# Fitting a nanobody to a Flavobacteriales thioredoxin

This site poses a mixed chemical problem. An exposed tryptophan sits among aspartates, glutamates and asparagines, beside glycine-containing loops that offer as much backbone as side chain. A binder has to cover nonpolar surface while accommodating the charges and hydrogen-bonding groups around it.

The target is the thiol reductase thioredoxin from Flavobacteriales: MSKFGELIDSEMPILLDFYTDWNEASTSMHPVLKDVAAAIGDKGKVIKINVDKNNELAQALRIKGLPTLMIYKSGEMVWRQSGEQDANTLINLLNEFI

The starting binder is a nanobody (VHH): QVQLQESGGGLVQAGGSLRLSCAASGYIYGISAMAWYRQAPGKEREFVAAIERGGKTFYADSVKGRFTISRDNAKNTVYLQMNSLKPEDTAVYYCAAVYYRRLISYLYWGQGTQVTVSS

Here is the predicted structure of the unmutated complex.
């Protein structure tokens, strides 16, 4: 089982943020994700994935725009959107799957 | 559409230097950064360096201290000065333009220029 497969094989919702270290739009999500993690606590997980260090995964998931955000639950993608998001939107989305 | 033209690649001995250029033309509105990536045979493409419109620069750990990215805004051209070249720097080097629109960043790629470092 791949490390990604193990990561998303979780009953709690997993929010993924696909980013690069040098891309302003994607790095602007870092403080937003801190707020989301604080709000969700142990009811879910927030994980950042650097696409420059995970090239094959990004291609397999067809990452075209940055940031790209996904929610997985029990190994299945239940939500996906490209572009910056605010914390309240992400918190509300995650709560639907808790 | 943006057109990206890389130049300056070639064959060089280890320890030598090369300067790559990437000129952007055509639809250049919205370019927020320019970047260099490279791909060696049989390997995944990897990030090398980037420069934002405001001048901030970023480097991969493998090239820090040896490579320098810079920009000439009047010519819409970005440069990669590569010093102390090693055989493992051998790759096709790609220029990328980064567009930021509606909270999304996209990369558009040039055709690449070959750099070969002999021992």
């Amino acid at each position: 089982m791949s490390k990604f497969g193990e990561l998303i094989d979780s009953e709690m919702p997993i929010l993924l943020d696909f980013y690069t270290d040098w891309n302003e739009a994607s790095t602007s999500m870092h403080p937003v994700l801190k707020d989301v993690a604080a709000a969700i606590g142990d009811k879910g997980k927030v994980i950042k994935i650097n696409v420059d260090k995970n090239n094959e995964l990004a291609q397999a998931l067809r990452i075209k725009g940055l940031p790209t955000l996904m929610i997985y639950k029990s190994g299945e993608m239940v939500w996906r959107q490209s572009g910056e998001q605010d914390a309240n939107t992400l918190i509300n989305l995650l709560n639907e799957f808790i | 559409q943006v057109q990206l033209q890389e130049s300056g690649g070639g064959l060089v001995q280890a320890g030598g230097s090369l300067r790559l250029s990437c000129a952007a033309s055509g639809y250049i509105y919205g370019i927020s950064a320019m970047a260099w990536y490279r791909q060696a045979p049989g390997k995944e493409r990897e990030f090398v360096a980037a420069i934002e419109r405001g001048g901030k620069t970023f480097y991969a750990d493998s090239v820090k201290g040896r490579f320098t990215i810079s920009r000439d805004n009047a010519k819409n051209t970005v440069y990669l000065q590569m010093n102390s070249l090693k055989p493992e720097d051998t790759a096709v080097y790609y220029c990328a333009a980064v567009y930021y629109r509606r909270l999304i960043s996209y990369l558009y790629w040039g055709q690449g220029t070959q750099v070969t470092v002999s021992s």

Nothing here is measured in a laboratory: the structures are computed, and each effect is judged from the predicted interface. Numbering runs sequentially along each chain and follows no antibody scheme.

In the starting model, the binder's Ala35, Tyr37, Phe47, Ala50, Phe58 and Val98 surround target Trp22. The third complementarity-determining loop, CDR3, reaches across target Asn23, Ala25, Lys64 to Leu66 and Ser82 to Glu84. Each mutant is made from the parent, meaning the best design so far, and is compared with it.

## E52Q

E52Q is predicted to be advantageous. In the parent, Glu52 of CDR2 holds its negative charge close to target Glu24. Glutamine has similar reach without the charge, and it rests against Glu24 while hydrogen bonding to the backbone of target Trp22. Trading a repulsion for a hydrogen bond probably explains the gain. Elsewhere, binder Ala33 comes into contact with Trp22, and binder Glu44 loses its hydrogen bond to the backbone of target Asn55. E52Q is carried forward.

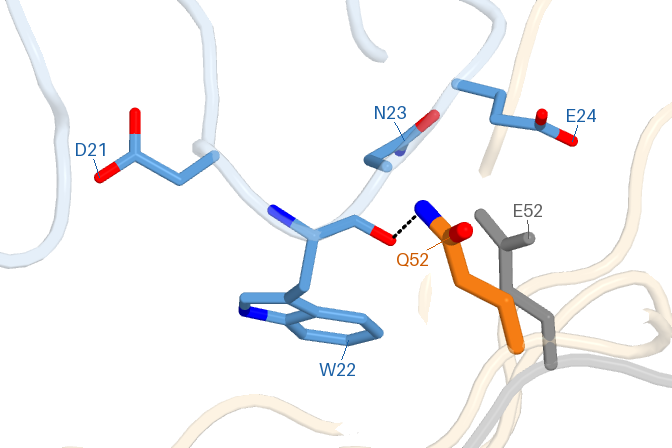
E52Q beside target Asp21, Trp22, Asn23 and Glu24, with the old side chain gray, the new one orange and the target's residues blue. The close-ups each come from a single predicted structure, whose polar contacts are dashed; a bond that most other predictions lack is treated as absent in the text.

## F58V+V98L+I104L

Computed binding goes down sharply with F58V+V98L+I104L. In the parent, Phe58 of CDR2 covers target Asp21 and Trp22, while in CDR3 Val98 touches Trp22 and Ile104 lies against target Gly65, Ser82 and Gly83. The model cannot place the mutant reliably, so there are no new contacts to read. All three positions stay hydrophobic, which suggests that shape matters at one or more of them.

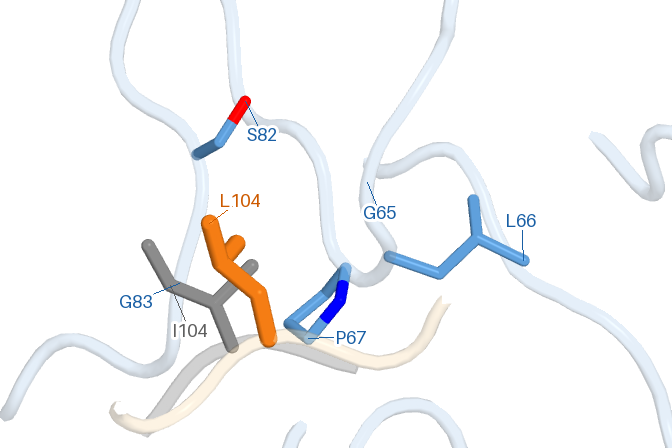
I104L with target Gly65, Leu66, Pro67, Ser82 and Gly83.

## F58L+Y100R+Y106L

F58L+Y100R+Y106L is far less likely to bind, by the model. Three binder rings go at once: Phe58 from target Asp21 and Trp22, Tyr100 from target Ala25 and its hydrogen-bond partner Glu84, and Tyr106 from target Lys64 and Gly65. Arginine could in principle pair with Glu84, but no dependable complex emerges. Losing flat aromatic surface is a plausible cause, though no single edit can be blamed.

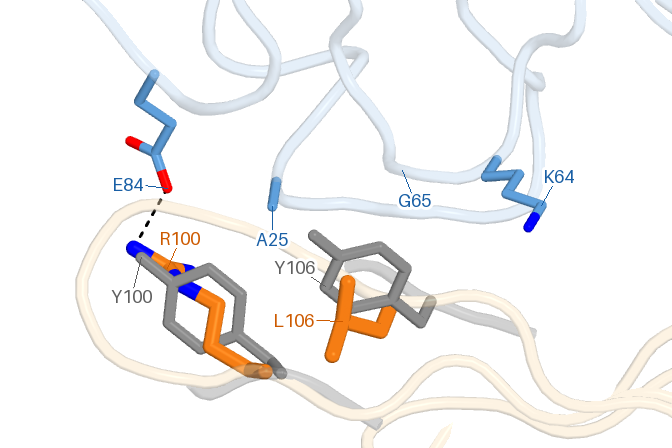
Y100R and Y106L near target Ala25, Lys64, Gly65 and Glu84.

## F58Y+L103D+I104L

Predicted binding is much weaker for F58Y+L103D+I104L, and its position on the target is uncertain. The parent's Leu103, in CDR3, lies against target Glu84, and their backbones share a hydrogen bond. Aspartate would bring a negative charge next to that glutamate, a likely penalty. The added hydroxyl at binder position 58 and the altered branching at 104 may also contribute.

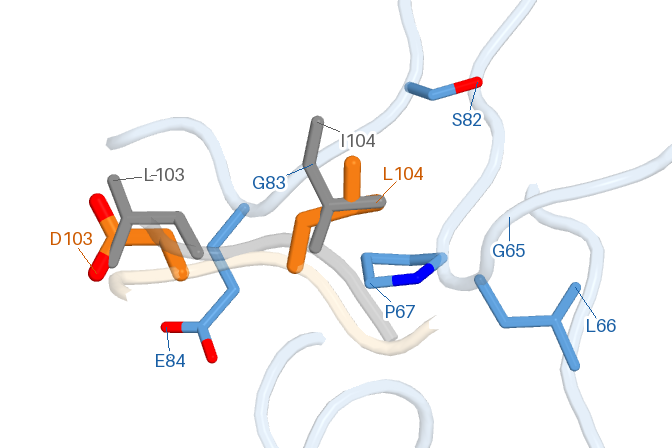
L103D and I104L with target Gly65 to Pro67 and Ser82 to Glu84.

## V98L

With V98L alone, computed binding goes up. The parent's Val98 touches target Trp22, and leucine, one carbon longer, keeps that contact and reaches target Asn23 as well. Fuller packing appears to outweigh the loss of contact between binder Gln52 and target Glu24. V98L by itself therefore does not account for the drop seen with F58V+V98L+I104L. The parent now carries E52Q+V98L.

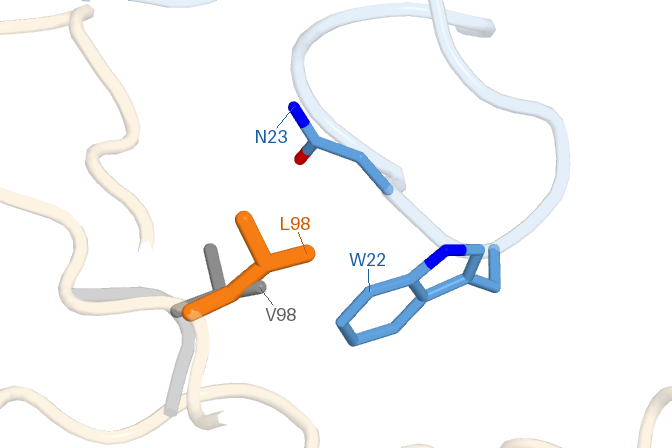
V98L next to target Trp22 and Asn23.

## Y29F+L98V+Y100L

Y29F+L98V+Y100L is predicted to be very damaging. Binder position 29, in CDR1, makes no consistent target contact with either ring. Valine at 98 gives up target Asn23, and leucine at 100 loses the hydrogen bond to target Glu84 and only grazes Ala25. These two losses probably add up, even though binder Gln52 regains contact with target Glu24 and binder Ser105 adds a hydrogen bond to the backbone of target Leu66.

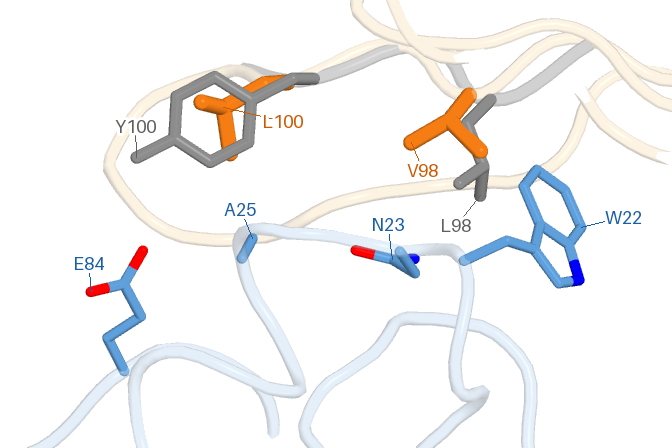
L98V and Y100L with target Trp22, Asn23, Ala25 and Glu84.

## A50M

A50M alone makes predicted binding much weaker. The methyl group of Ala50, in CDR2, sits directly against target Trp22, and with methionine there the model finds no convincing binding arrangement. The likely reason is crowding: a small residue lining a pocket leaves room for the tryptophan ring, and a long one would occupy that room.

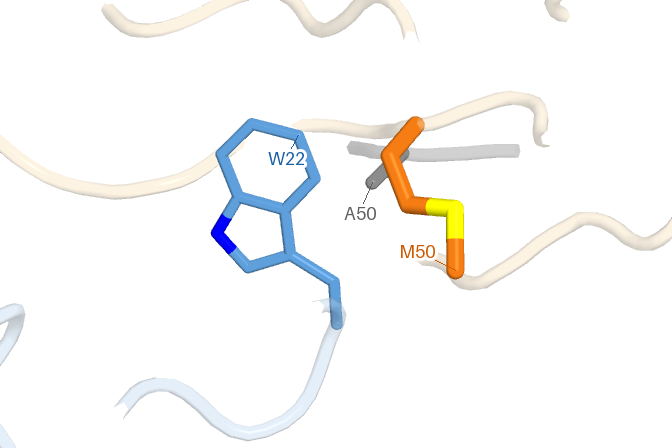
A50M beside target Trp22.

## Y100V

Computed binding goes down with Y100V. The parent's Tyr100 touches target Ala25 and hydrogen bonds to Glu84, whereas the short valine keeps no steady hold on the target. Binder Leu103 also loses both its packing and its backbone hydrogen bond with Glu84. The tyrosine may thus help keep the neighbouring stretch of CDR3 seated.

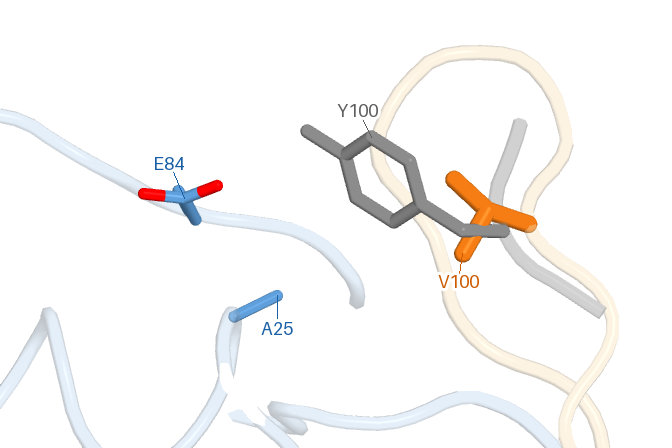
Y100V with target Ala25 and Glu84.

## F58W+Y100S+S105Q

By the model, F58W+Y100S+S105Q is much less likely to bind. The parent's Ser105, in CDR3, hydrogen bonds to target Asn23 and pairs backbone to backbone with target Leu66, a close approach that glutamine may not fit. Serine at binder position 100 is probably too short to reach target Glu84, and tryptophan at 58 adds bulk beside target Trp22. The predicted complex is too uncertain to separate these explanations.

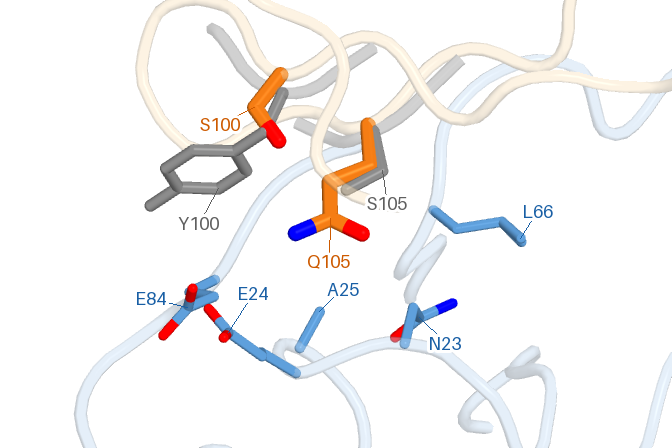
S105Q and Y100S with target Asn23 to Ala25, Leu66 and Glu84.

## Y100F+I104E+S105F

Y100F+I104E+S105F lowers computed binding steeply and leaves no trustworthy docked structure. Phenylalanine at binder position 100 lacks the hydroxyl that bonds to target Glu84. Glutamate at 104 puts a charge where isoleucine covers target Gly65, Ser82 and Gly83, and phenylalanine at 105 replaces a small polar partner of target Asn23 with a large ring. Any of these could be costly.

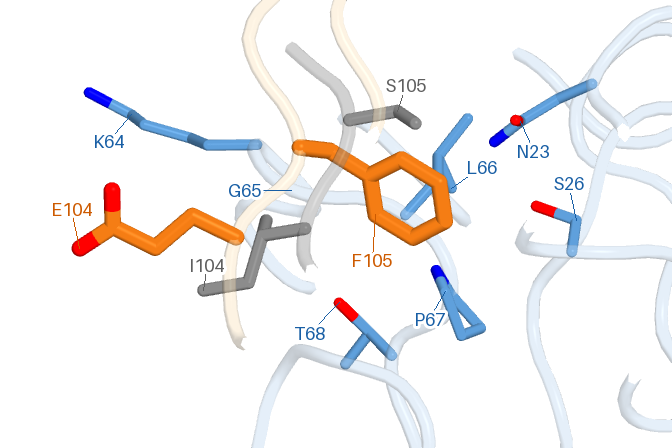
S105F and I104E, with the mutant laid onto the earlier design's pose, near target Asn23, Ser26 and Lys64 to Thr68.

## A33I+L98V+S105M

Predicted binding is far weaker with A33I+L98V+S105M. Isoleucine enlarges a CDR1 residue that already touches target Trp22, valine undoes the favorable V98L, and methionine cannot reproduce the serine's hydrogen bond to target Asn23. Crowding and lost contacts are both reasonable inferences from the parent, but the mutant itself cannot be positioned with confidence.

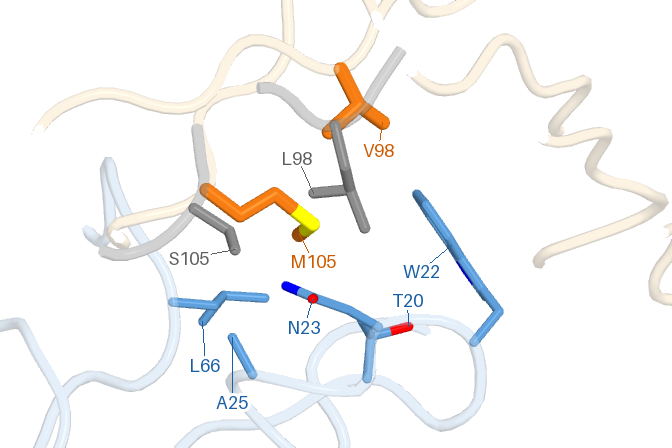
S105M and L98V among target Thr20, Trp22, Asn23, Ala25 and Leu66.

## A35I+S105M+L107H

A35I+S105M+L107H is predicted to be severely damaging, with no settled binding mode. Ala35 in CDR1 and Leu107 in CDR3 both touch target Trp22 in the parent, so one wall of the pocket becomes bulkier and another more polar. S105M is shared with the previous mutant, which makes it a suspect without isolating it.

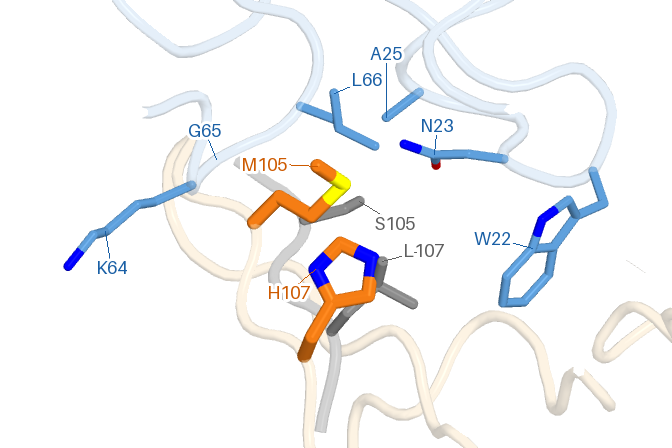
S105M and L107H, superimposed on the earlier design's pose, with target Trp22, Asn23, Ala25 and Lys64 to Leu66.

## A33I+Q52Y+F58W

The model rates A33I+Q52Y+F58W far less likely to bind. All three edits enlarge binder side chains around target Trp22, and Q52Y also removes the amide that bonds to its backbone. No reliable new contacts are available, but an overfilled pocket would be consistent with the result for A50M.

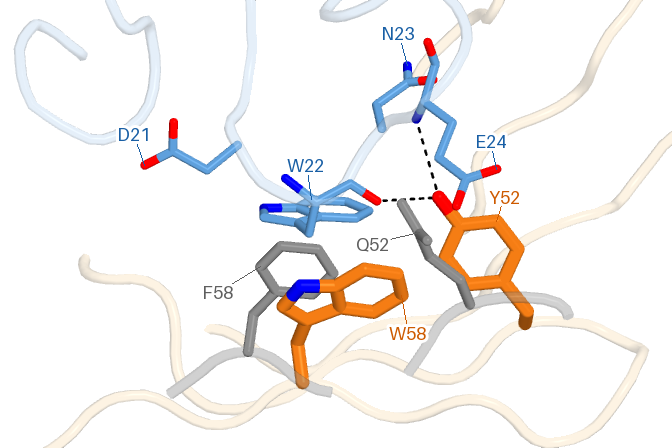
Q52Y and F58W beside target Asp21 to Glu24.

## F58Y+L98A+L103K

Predicted binding is stronger with F58Y+L98A+L103K. Binder Tyr58 keeps the contacts with target Asp21 and Trp22, while Ala98 still touches Trp22 but no longer reaches Asn23. Binder Lys103 retains the packing and backbone hydrogen bond with target Glu84, and binder Tyr100 now leans on that glutamate too. A positive charge near Glu84 may help, although no salt bridge appears and the lysine is not tested alone. All three edits pass into the parent.

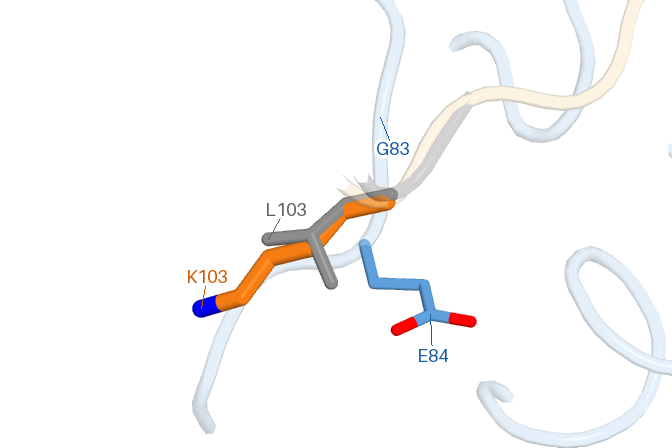
L103K next to target Gly83 and Glu84.

## A98L+K103L+I104V

A98L+K103L+I104V sends computed binding down. Binder Leu98 regains target Asn23, Leu103 keeps the backbone hydrogen bond with target Glu84, and Val104 touches target Gly83 as well as Gly65 and Ser82. Binder Tyr100 stops packing against Glu84, but the contacts otherwise explain little. Loss of the positive charge or the smaller side chain at 104 could be responsible.

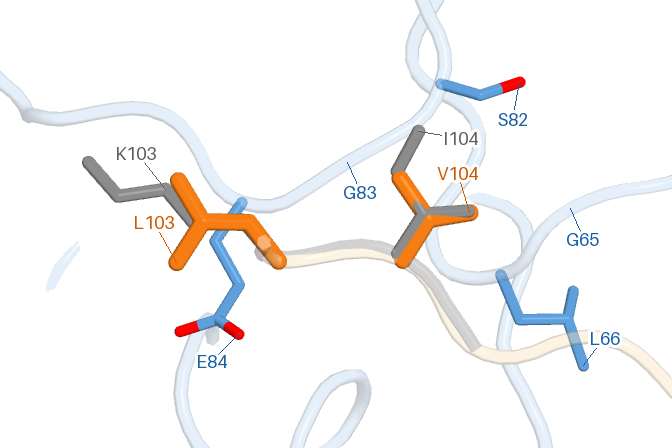
I104V and K103L with target Gly65, Leu66 and Ser82 to Glu84.

## A33G+Y100R+S105D

A33G+Y100R+S105D is predicted to be damaging. Binder Arg100 touches target Ala25 and forms a salt bridge with Glu84. Binder Asp105 keeps the backbone pairing with target Leu66 and trades the hydrogen bond to Asn23 for bonds to the backbone of Glu24 and Ala25. Binder Gly33, however, hardly reaches target Trp22. The new polar contacts may not repay the lost packing and the cost of stripping water from charged groups.

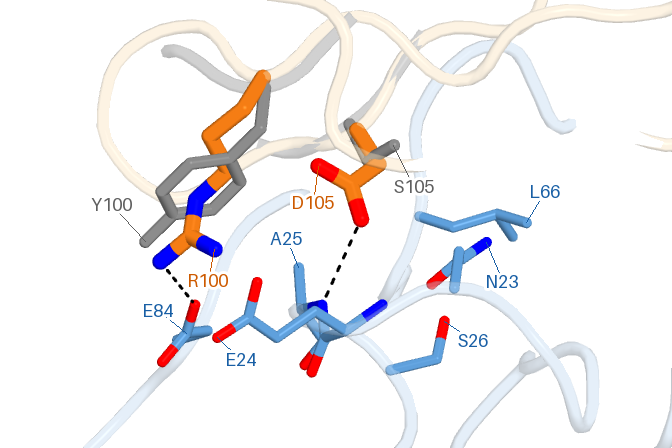
S105D and Y100R with target Asn23 to Ser26, Leu66 and Glu84.

## Y58F+A98L+L107Y

Y58F+A98L+L107Y is more likely to bind, by the model. Binder Phe58 holds the same contacts as the tyrosine, and Leu98 again reaches target Asn23. Where binder Leu107 touches only target Trp22, Tyr107 spans Trp22 and Leu66, joining two parts of the site. The wider coverage at 98 and 107 plausibly accounts for the gain, though their shares cannot be separated. This mutant becomes the parent.

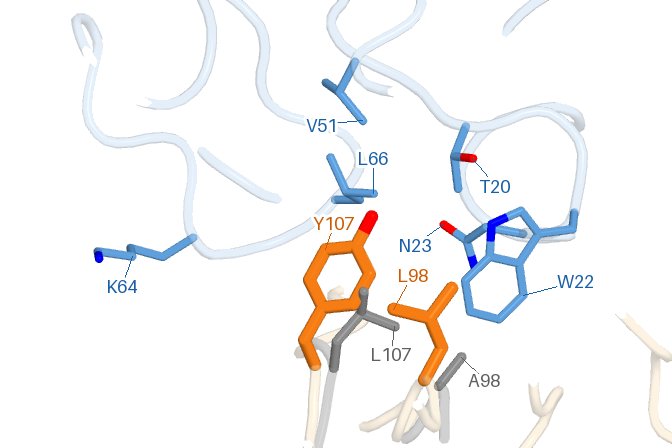
L107Y and A98L among target Thr20, Trp22, Asn23, Val51, Lys64 and Leu66.

## Y100L

Y100L weakens predicted binding. The parent's Tyr100 lies against target Ala25 and Glu84 and hydrogen bonds to the latter, while leucine merely brushes Ala25. As with valine, a nonpolar side chain seems a poor substitute for a ring that carries a hydrogen-bond donor out to the glutamate.

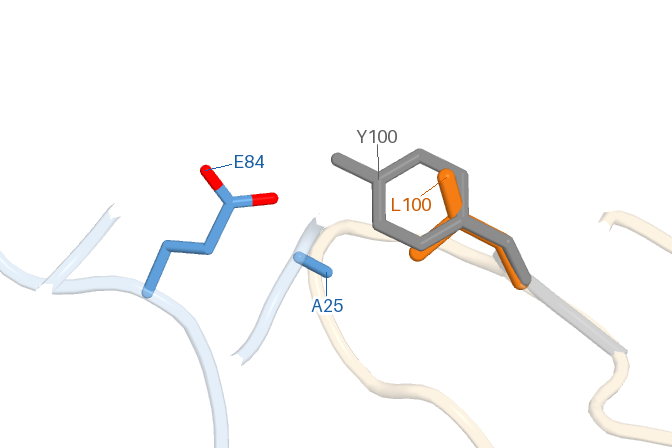
Y100L beside target Ala25 and Glu84.

## M34P+K103H+S105L

Computed binding falls a long way with M34P+K103H+S105L, and the model gives no credible placement. Binder Met34 has only marginal contact with target Trp22, but proline could distort the backbone between the pocket residues Ala33 and Ala35. Histidine at 103 gives up most of the positive charge near target Glu84, and the leucine side chain at 105 cannot hydrogen bond to target Asn23. Their separate effects are unresolved.

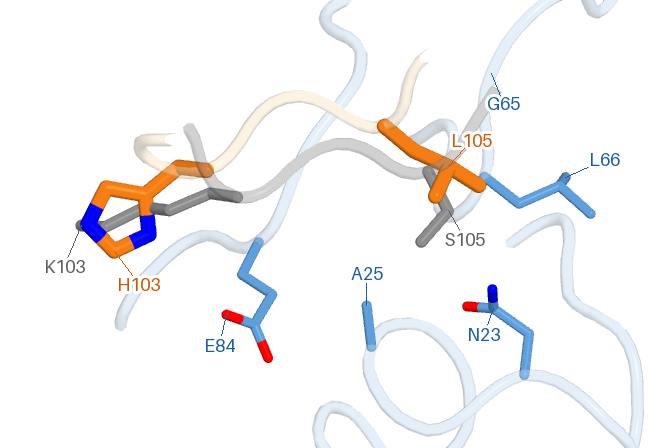
S105L and K103H with target Asn23, Ala25, Gly65, Leu66 and Glu84.

## E52Q+V98L+L103K+L107Y

The best design overall comes from the Y58F+A98L+L107Y mutant and differs from the start by E52Q+V98L+L103K+L107Y. Its predicted binding is much stronger than the start's, and its interface is modelled with confidence.

Its sequence is: QVQLQESGGGLVQAGGSLRLSCAASGYIYGISAMAWYRQAPGKEREFVAAIQRGGKTFYADSVKGRFTISRDNAKNTVYLQMNSLKPEDTAVYYCAALYYRRKISYYYWGQGTQVTVSS

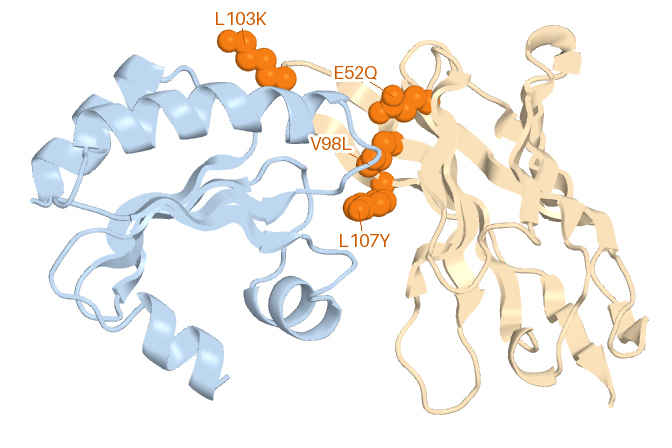
The whole final complex, with the target pale blue, the binder pale orange and the side chains that differ from the start as orange spheres.

## What this target wants from a binder

The predictions favor a closely fitted pocket around target Trp22. The binder lines it with small alanines at 33, 35 and 50, the rings of Tyr37, Phe47, Phe58 and Tyr107, and Leu98. Tyr37 also hydrogen bonds to target Trp22 and Asp52. Leucine is preferred to valine at 98, although Ala98 and Tyr58 appear together in an improved mutant, so those positions have some latitude.

At the acidic rim, the predictions favor neutral Gln52 near target Glu24 and Tyr100 reaching target Glu84, both supported by single edits. Binder Lys103 and Tyr107 are favored only as parts of combinations. Along the target's glycine-containing loops, the preferred CDR3 has a hydrophobic Ile104, an aromatic Tyr106 and a small polar Ser105 that bonds to target Asn23 and the Leu66 backbone. Every mutant that changes one of these three fares worse in the model, though always alongside other edits.

The predictions argue against adding bulk at the pocket alanines, most clearly at binder position 50, and against aliphatic residues at 100 or an acid at 52. With less certainty, they also disfavor acids at 103 and 104 and large side chains at 105.